Editing a minibinder against a Streptomyces LysR family regulator

The starting design is a 64-residue minibinder that lays two helices against its target, a LysR family transcriptional regulator from Streptomyces. All structures and binding changes here are computed, with none measured in the lab.

Starting design: SDEVESAKENMISAFFIIKKILEEYAEKNGEGAKKQVKAILKGLKQTMEAMIKILEEEDREENN

Target: MELRHLRYFVAVADERHFGRAAGLLHVTQSTLSAQVQALEREVGGRLFRRTSRRVELTEAGEQLLPEARRALAQADRALQSARWSVRGETGAVRIGFSGVAALQGVLSEDLRGFRRARPRVDLTLTELPPAAQVQGVRDGSLDIGYCPDLGLADTTASASSGARSPRCPWPCARTTNWRPSPL

This is the structural model for those sequences.
């Protein structure tokens, strides 16, 4: 089994269509189908079934899908970790941010200066609610978060952060219906 | 879980890469930049430590 097999499997599962998945992967549909069949041979059973008009996961496919996503994310994290350890100055860093200081551009102004100084390091900044930052770090879509108020909800005096939630910017106090702030 | 440990390790690695690069930027750009970089790194570190705790707590609750 190769990681390529898992990538192809996930692409077909996401698109529910072999032709569209092949287009996204820049391979022929016959190549994609052969790689999925190779994975099915290793499993010892089908991962997809064709119904009248669409591709569906089998029970084995349903079991594999979340595990395949985790394996691919873990492989990407391993490579990223090694690249940062070896090179230190190249690669991509995906930063989620929230908070009043970040909203006023302090973080983006300082990090913009960083990009000019280190043009081979690709910094991407995305404004995300704190809960989405946590999920992004957990699932590997985000490398690190920036929410300086995250640990300050220990007393009422810390409400000076100016977060959308007046007491705590996190679900523990007042977090229903989170919305991104305008930039 | 392996997912949570991997997320923690990646976040720590990202922090130290950013720290190295921002500190080098600050050395070249004077005391104003040093003060700003120090504040950014403090916020990043605080966020990272809080998220590690959240991830560990969520992992325990899922595993009971």
């Amino acid at each position: 089994m190769e990681l390529r097999h898992l990538r192809y499997f996930v692409a077909v599962a996401d698109e529910r269509h072999f032709g569209r998945a092949a287009g996204l992967l820049h391979v022929t549909q016959s190549t994609l189908s052969a790689q999925v069949q190779a994975l099915e041979r290793e499993v010892g059973g089908r991962l997809f079934r064709r119904t009248s008009r669409r591709v569906e996961l089998t029970e084995a496919g349903e079991q594999l899908l979340p595990e395949a996503r985790r394996a691919l994310a873990q492989a990407d994290r391993a490579l990223q970790s090694a690249r940062w350890s070896v090179r230190g100055e190249t690669g991509a860093v995906r930063i989620g941010f929230s908070g009043v200081a970040a909203l006023q551009g302090v973080l983006s102004e300082d990090l913009r200066g960083f990009r000019r100084a280190r043009p081979r390091v690709d910094l991407t900044l995305t404004e995300l609610p704190p809960a989405a930052q946590v999920q992004g770090v957990r699932d590997g879509s985000l490398d690190i978060g920036y929410c300086p108020d995250l640990g300050l909800a220990d007393t009422t005096a810390s409400a000076s952060s100016g977060a959308r939630s007046p007491r705590c910017p996190w679900p523990c106090a007042r977090t229903t219906n989170w919305r991104p702030s305008p930039l | 879980s392996d997912e949570v440990e991997s997320a923690k390790e990646n976040m720590i690695s990202a922090f130290f890469i950013i720290k190295k690069i921002l500190e080098e930027y600050a050395e070249k750009n004077g005391e104003g930049a040093k003060k700003q970089v120090k504040a950014i790194l403090k916020g990043l570190k605080q966020t990272m430590e809080a998220m590690i705790k959240i991830l560990e707590e969520e992992d325990r609750e899922e595993n009971n």

On binder helix 1, A7, M11 and F15 cover the target's V137 and I144, while A14, I17, I18 and I21 line up along its W84, V93, I95 and F114. On helix 2, L44, T47 and M51 rest on the target strand from I144 to C147. Binder S6 and N10 hydrogen-bond to target Q74 and D143, and binder E24 and E58 form salt bridges with target R118 and R138. Each variant is made from, and compared with, the incumbent, the best design so far.

Would you expect L22I+E62G to help this binder engage the target?

Result: No, predicted engagement is about the same. Binder I22 reaches target F114, where L22 has no steady contact, while G62 gives up a faint touch on target R138. The new contact brings no net benefit, and the starting design stays.

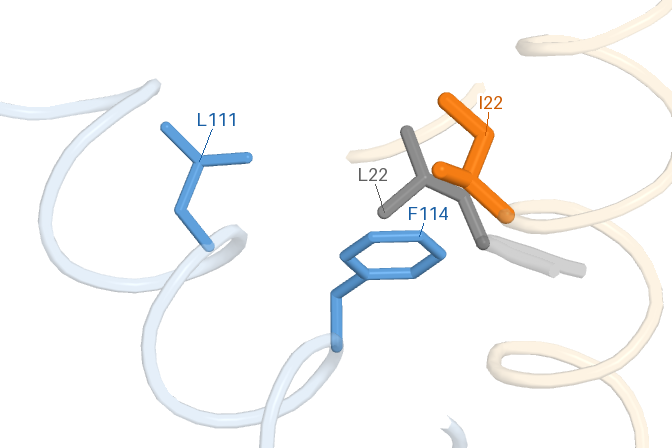
L22I near target L111 and F114, with the old side chain gray, the new one orange and target residues blue. In every panel, a dashed line is a polar contact in that particular model; the text counts only contacts that most of the models share.

After A7V+D59T, does the binder attach better than before?

Result: No, it is predicted to attach about as before. The larger valine keeps target V137 and also reaches R138, so position 7 seems to have a little spare room. Binder position 59 makes no lasting contact in either form.

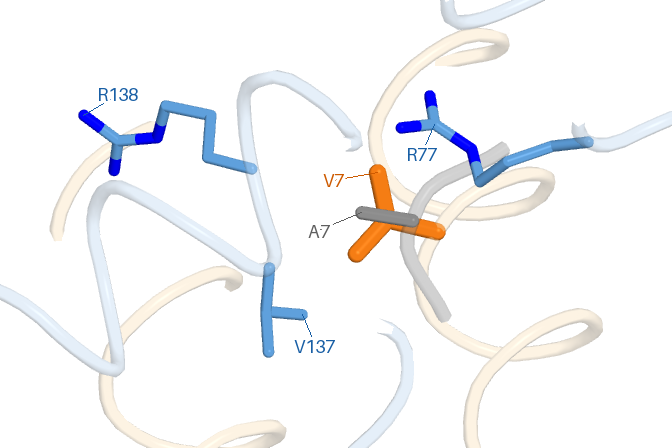
A7V beside target R77, V137 and R138.

Is it true that L22D+E58D binds more poorly than the incumbent?

Result: Yes, predicted binding is far poorer, and the binder cannot be placed reliably. Aspartate at 22 may put a charge in greasy surroundings, and the shorter acid at 58 may strain the salt bridge to target R138. Either could be responsible.

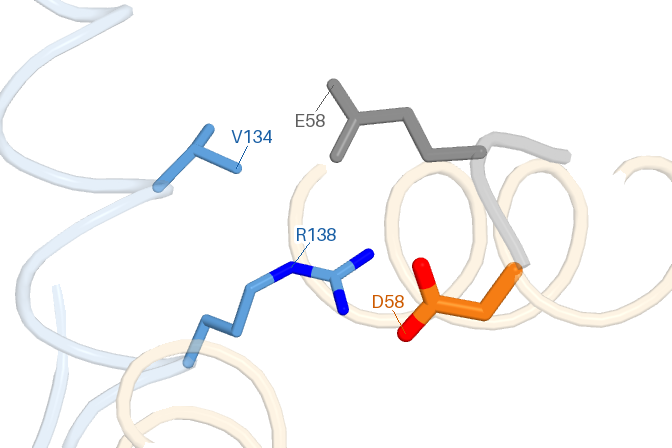
E58D laid onto the incumbent's pose, with target V134 and R138.

Does S6M+T47S make the association less stable?

Result: No, modelled stability is about the same. Binder M6 loses the hydrogen bond to target Q74, while S47 keeps threonine's bond to the target backbone at C147 and adds one at G145. The binder shifts, so gains and losses may cancel.

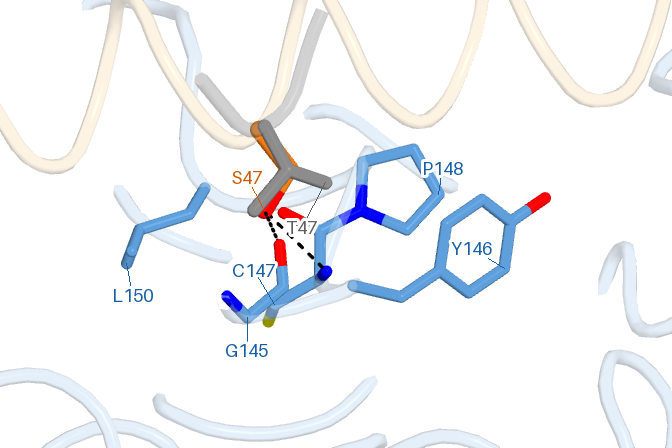
T47S with target G145, Y146, C147, P148 and L150.

Does A7E+I17L cost us anything in binding?

Result: Yes, predicted binding falls. The binder shifts, position 7 leaves target V137, position 17 leaves target W84, and binder I18 loses target I95. Glutamate probably suits a nonpolar neighbour poorly, though leucine's different branching could also matter.

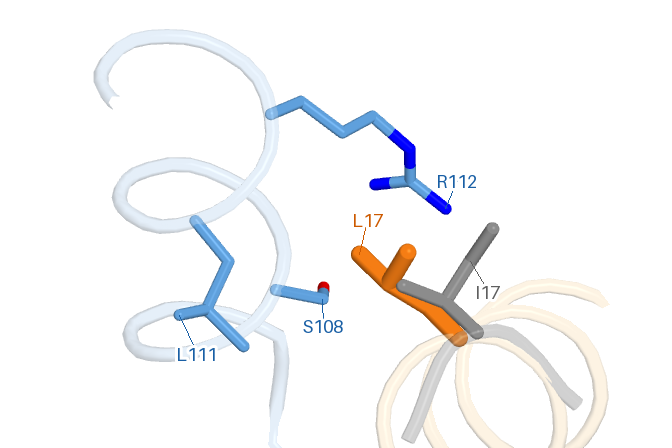
I17L with the old binder laid onto the new pose, near target S108, L111 and R112.

Would you expect V4I+T47E to help engagement?

Result: No, it should hinder engagement severely, and no dependable pose emerges. In the incumbent, V4 only grazes target R138, whereas T47 sits against the target strand and bonds to its backbone. A long, charged side chain in that close fit is the likelier cause.

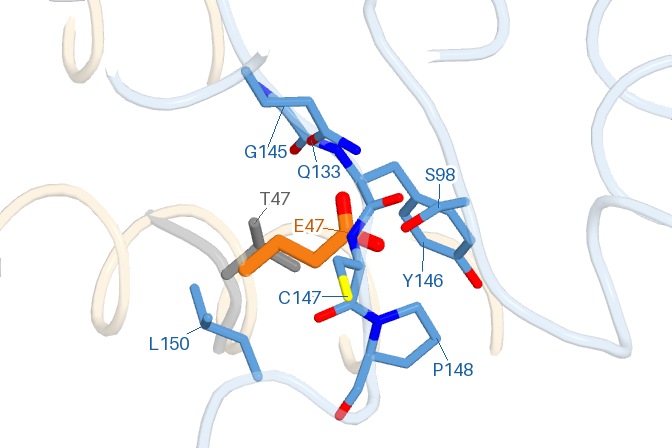
T47E laid onto the incumbent's pose, with target residues including G145, Y146 and C147.

Could you say whether the binder attaches better after E3W+E62D?

Result: No, computed attachment is much as before. Binder W3 leans on target R138 just as E3 does, and D62 loses only a glancing contact with that arginine. The large ring finds no new partner.

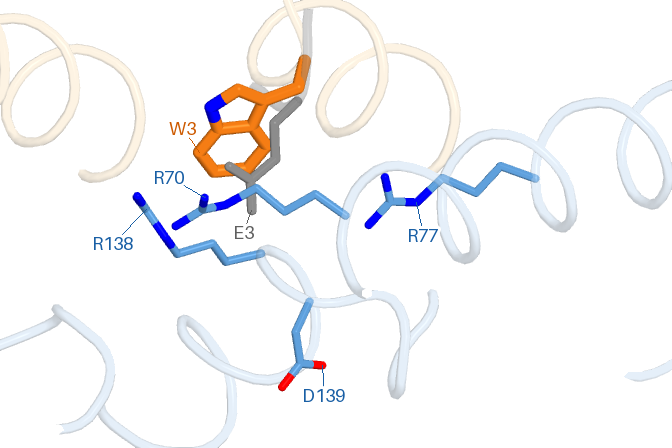
E3W near target R70, R77, R138 and D139.

A colleague thinks N10F+I21Q binds more poorly than the incumbent. Is that so?

Result: Yes, predicted binding is much weaker, with no trustworthy placement. Phenylalanine cannot make N10's hydrogen bond to target D143, and glutamine puts a polar group where I21 meets target F114. Both mismatches are plausible causes, but neither is tested alone.

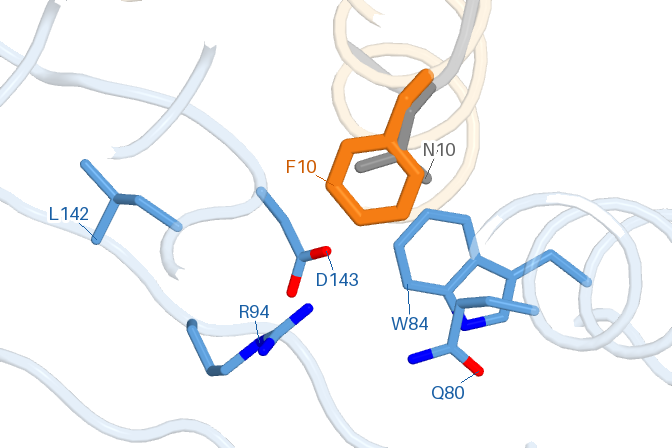
N10F laid onto the incumbent's pose, with target residues including W84, L142 and D143.

Does I40K+A50L make the association less stable?

Result: Yes, it is modelled as less stable. Binder position 40 trades target L107 for V106 and D110, while L50 reaches target W170 where alanine only brushes L150. Losing a nonpolar fit at 40, or crowding at 50, may outweigh the new contacts.

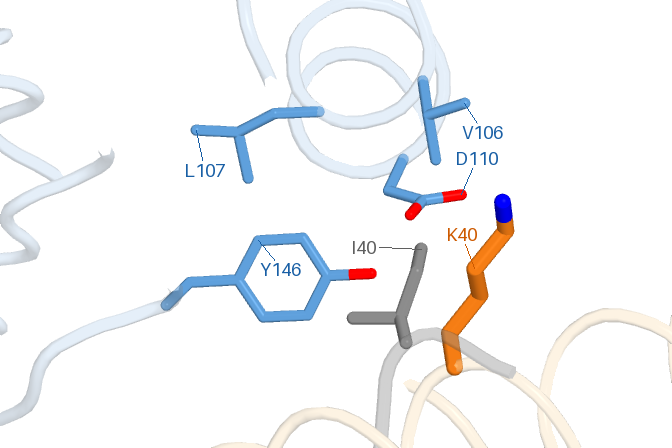
I40K among target V106, L107, D110 and Y146.

Does Q36Y+E58S cost any binding?

Result: No, predicted binding holds. Binder Y36 rests on target V106, replacing a marginal contact with D110. Binder S58 hydrogen-bonds to target R138 in place of the salt bridge, suggesting that position 58 can do without a negative charge.

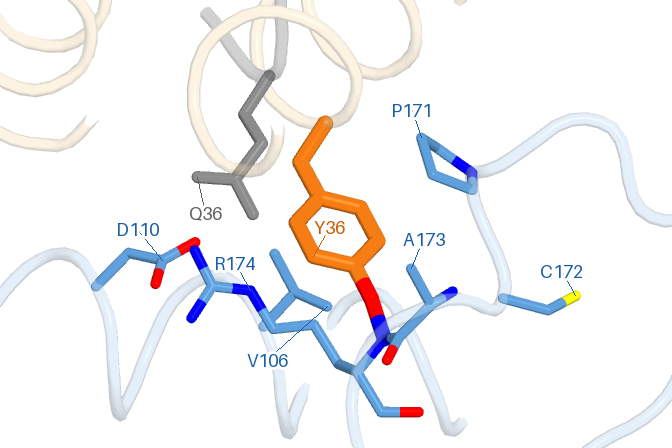
Q36Y with target V106, D110 and the stretch from P171 to R174.

Should we expect E24F+L44M to help the binder engage?

Result: No, engagement seems unaffected in the prediction. Binder F24 lies against target R118 instead of pairing with its charge. Methionine at 44 covers target I144 and Y146 as leucine does, consistent with their similar size and greasiness.

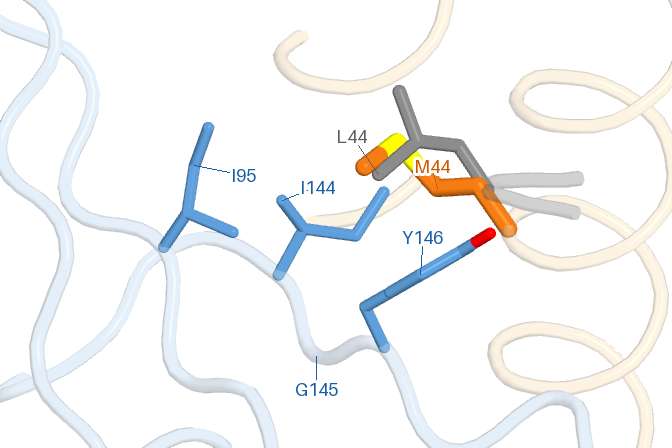
L44M with target I95, I144, G145 and Y146.

After A14P+E24Q, does the binder attach better?

Result: No, it is predicted to attach less well. Binder P14 keeps target D143 but loses W84, and binder N10 loses its hydrogen bond to D143. Proline lacks a backbone NH and may distort the helix, although Q24 also reduces the salt bridge with target R118 to a hydrogen bond.

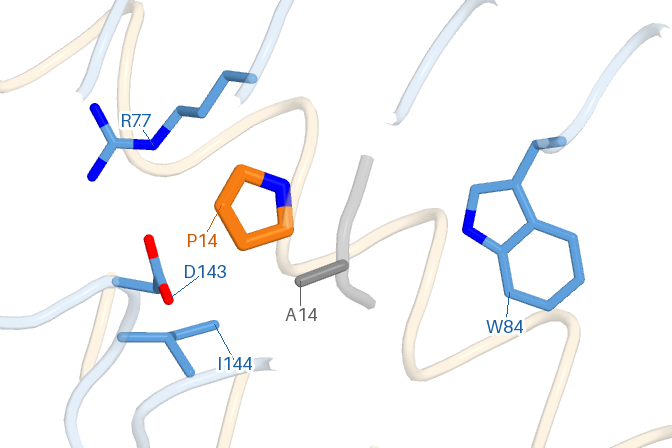
A14P near target R77, W84, D143 and I144.

Is it true that I40L+G43V binds more poorly than the incumbent?

Result: No, it is predicted to bind more strongly and becomes the incumbent. Binder L40 keeps target L107 and adds D110 and Y146, while V43 settles onto target Y146 and P148, which glycine hardly reaches. Elsewhere, binder L55 gains target V134 and binder I18 loses target I95. The pair probably helps by filling space around the target's tyrosine, and both edits carry forward.

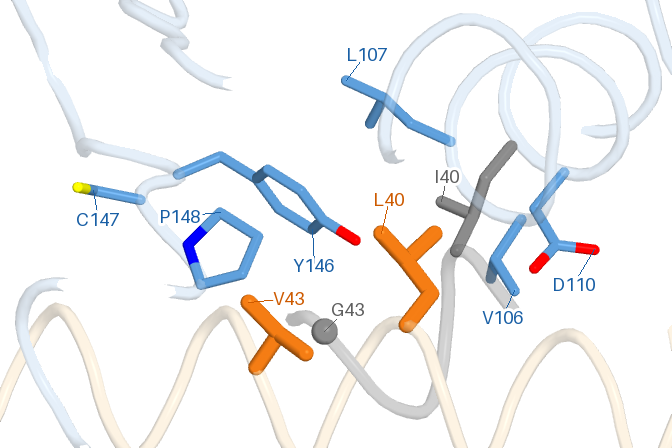
I40L+G43V with target V106, L107, D110, Y146, C147 and P148.

Does M11K+V37N destabilize the association?

Result: Yes, computed stability drops sharply, leaving the pose uncertain. Binder M11 covers target V137 and I144, a nonpolar patch likely to resist lysine's charge. Binder V37 has no steady target contact, but asparagine there could weaken the binder's own fold.

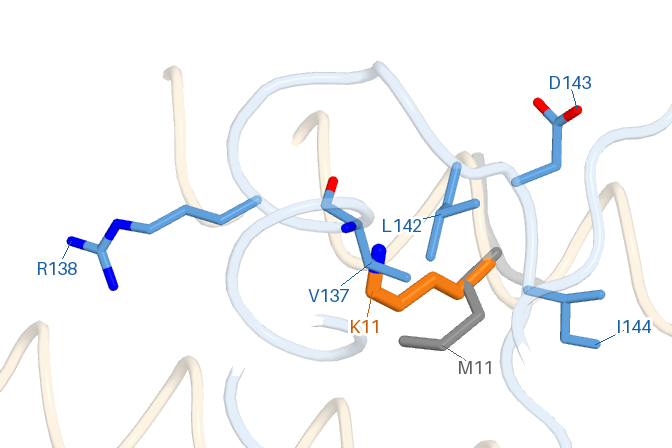
M11K laid onto the incumbent's pose, with target residues including V137, R138 and I144.

Does Q36L+E58K cost us anything in binding?

Result: Yes, the predicted loss is large, and no reliable complex emerges. Binder Q36 only skims target D110, but E58 pairs with target R138. Lysine would turn that attraction into repulsion, the likelier explanation, though the leucine is not ruled out.

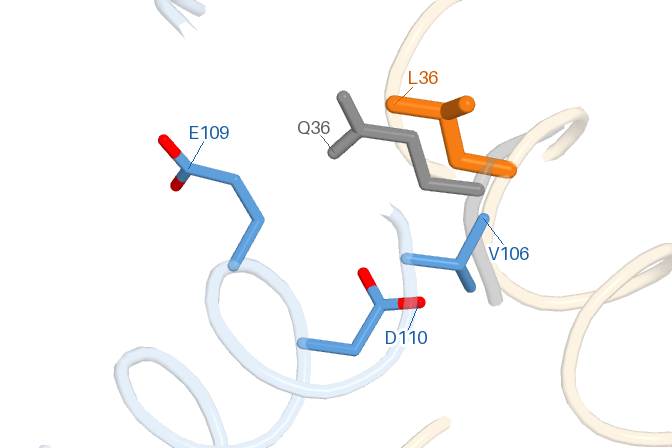
Q36L laid onto the incumbent's pose, with target V106, E109 and D110.

Would you expect I17F+E58Q to help this binder engage the target?

Result: Yes, it is predicted to help, and both edits join the incumbent. Where I17 meets only target W84, F17 also reaches G88, V93, F114 and V121, and binder S13 and A14 gain contact with W84. Binder Q58 holds target R138 by a hydrogen bond instead of a salt bridge. The ring plausibly fills a hydrophobic pocket, but neither edit's share is isolated.

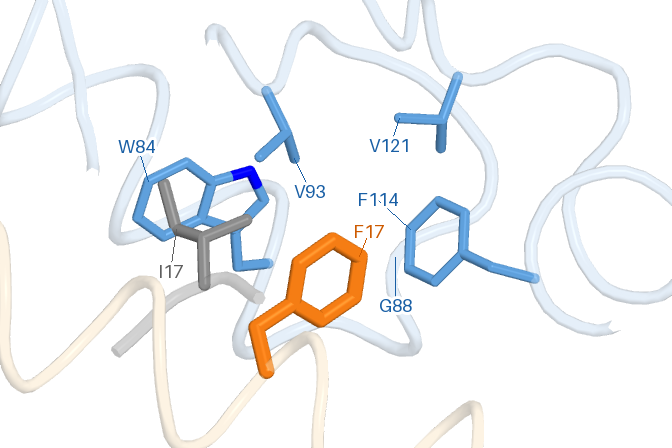
I17F among target W84, G88, V93, F114 and V121.

After Y25D+E62Y, does the binder attach better than before?

Result: No, predicted attachment is comparable, and the incumbent stays. Binder D25 remains against target G113 and gains a salt bridge to R116. However, binder E24 loses its bridge to target R118, and Y62 gives up the one that E62 by now makes with target R138. These exchanges may offset each other.

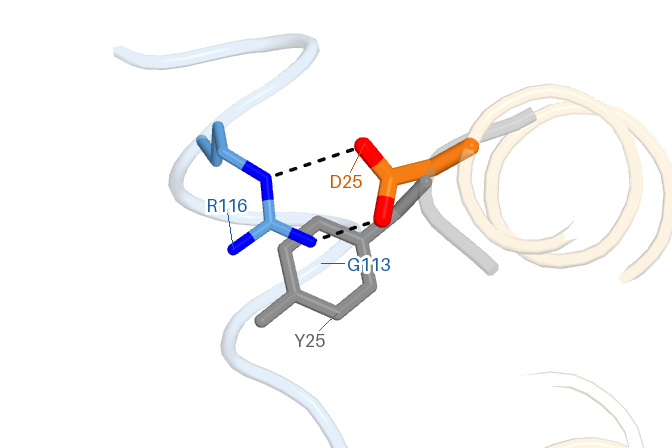
Y25D beside target G113 and R116.

The best design overall carries I17F+I40L+G43V+E58Q and is predicted to bind far better than the start, in a confidently modelled pose.

Final design: SDEVESAKENMISAFFFIKKILEEYAEKNGEGAKKQVKALLKVLKQTMEAMIKILEEQDREENN

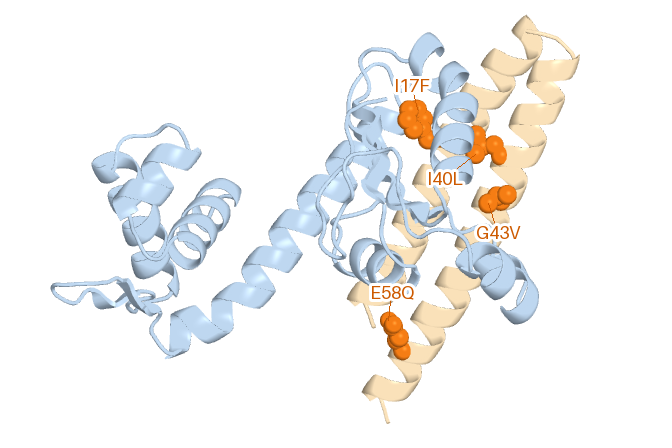
The final complex, with the target pale blue, the binder pale orange and side chains that differ from the start as orange spheres.

The predictions favor a broad hydrophobic face across both binder helices. On helix 1, that means an aromatic ring at 17 among target W84, V93 and F114, small nonpolar residues at 7 and 14, and larger ones at 11, 15, 18 and 21. On helix 2, they favor leucine at 40 together with valine at 43 around target Y146, leucine or methionine at 44, and a small hydroxyl side chain at 47 to bond with the target backbone. Binder M51, I54 and L55 extend this face over target V134, though no variant tests them.

Among polar contacts, the favored designs keep binder N10 opposite target D143, and glutamate or a neutral hydrogen-bonding residue at 58 opposite target R138. Binder positions 3, 6, 25, 59 and 62 tolerate the edits tried. Because edits come in pairs, blame is inferred, but the predictions argue against charges at 7, 11, 22, 40 and 47, proline at 14, a bulky ring at 10, a polar residue at 21, extra bulk at 50 and a positive charge at 58.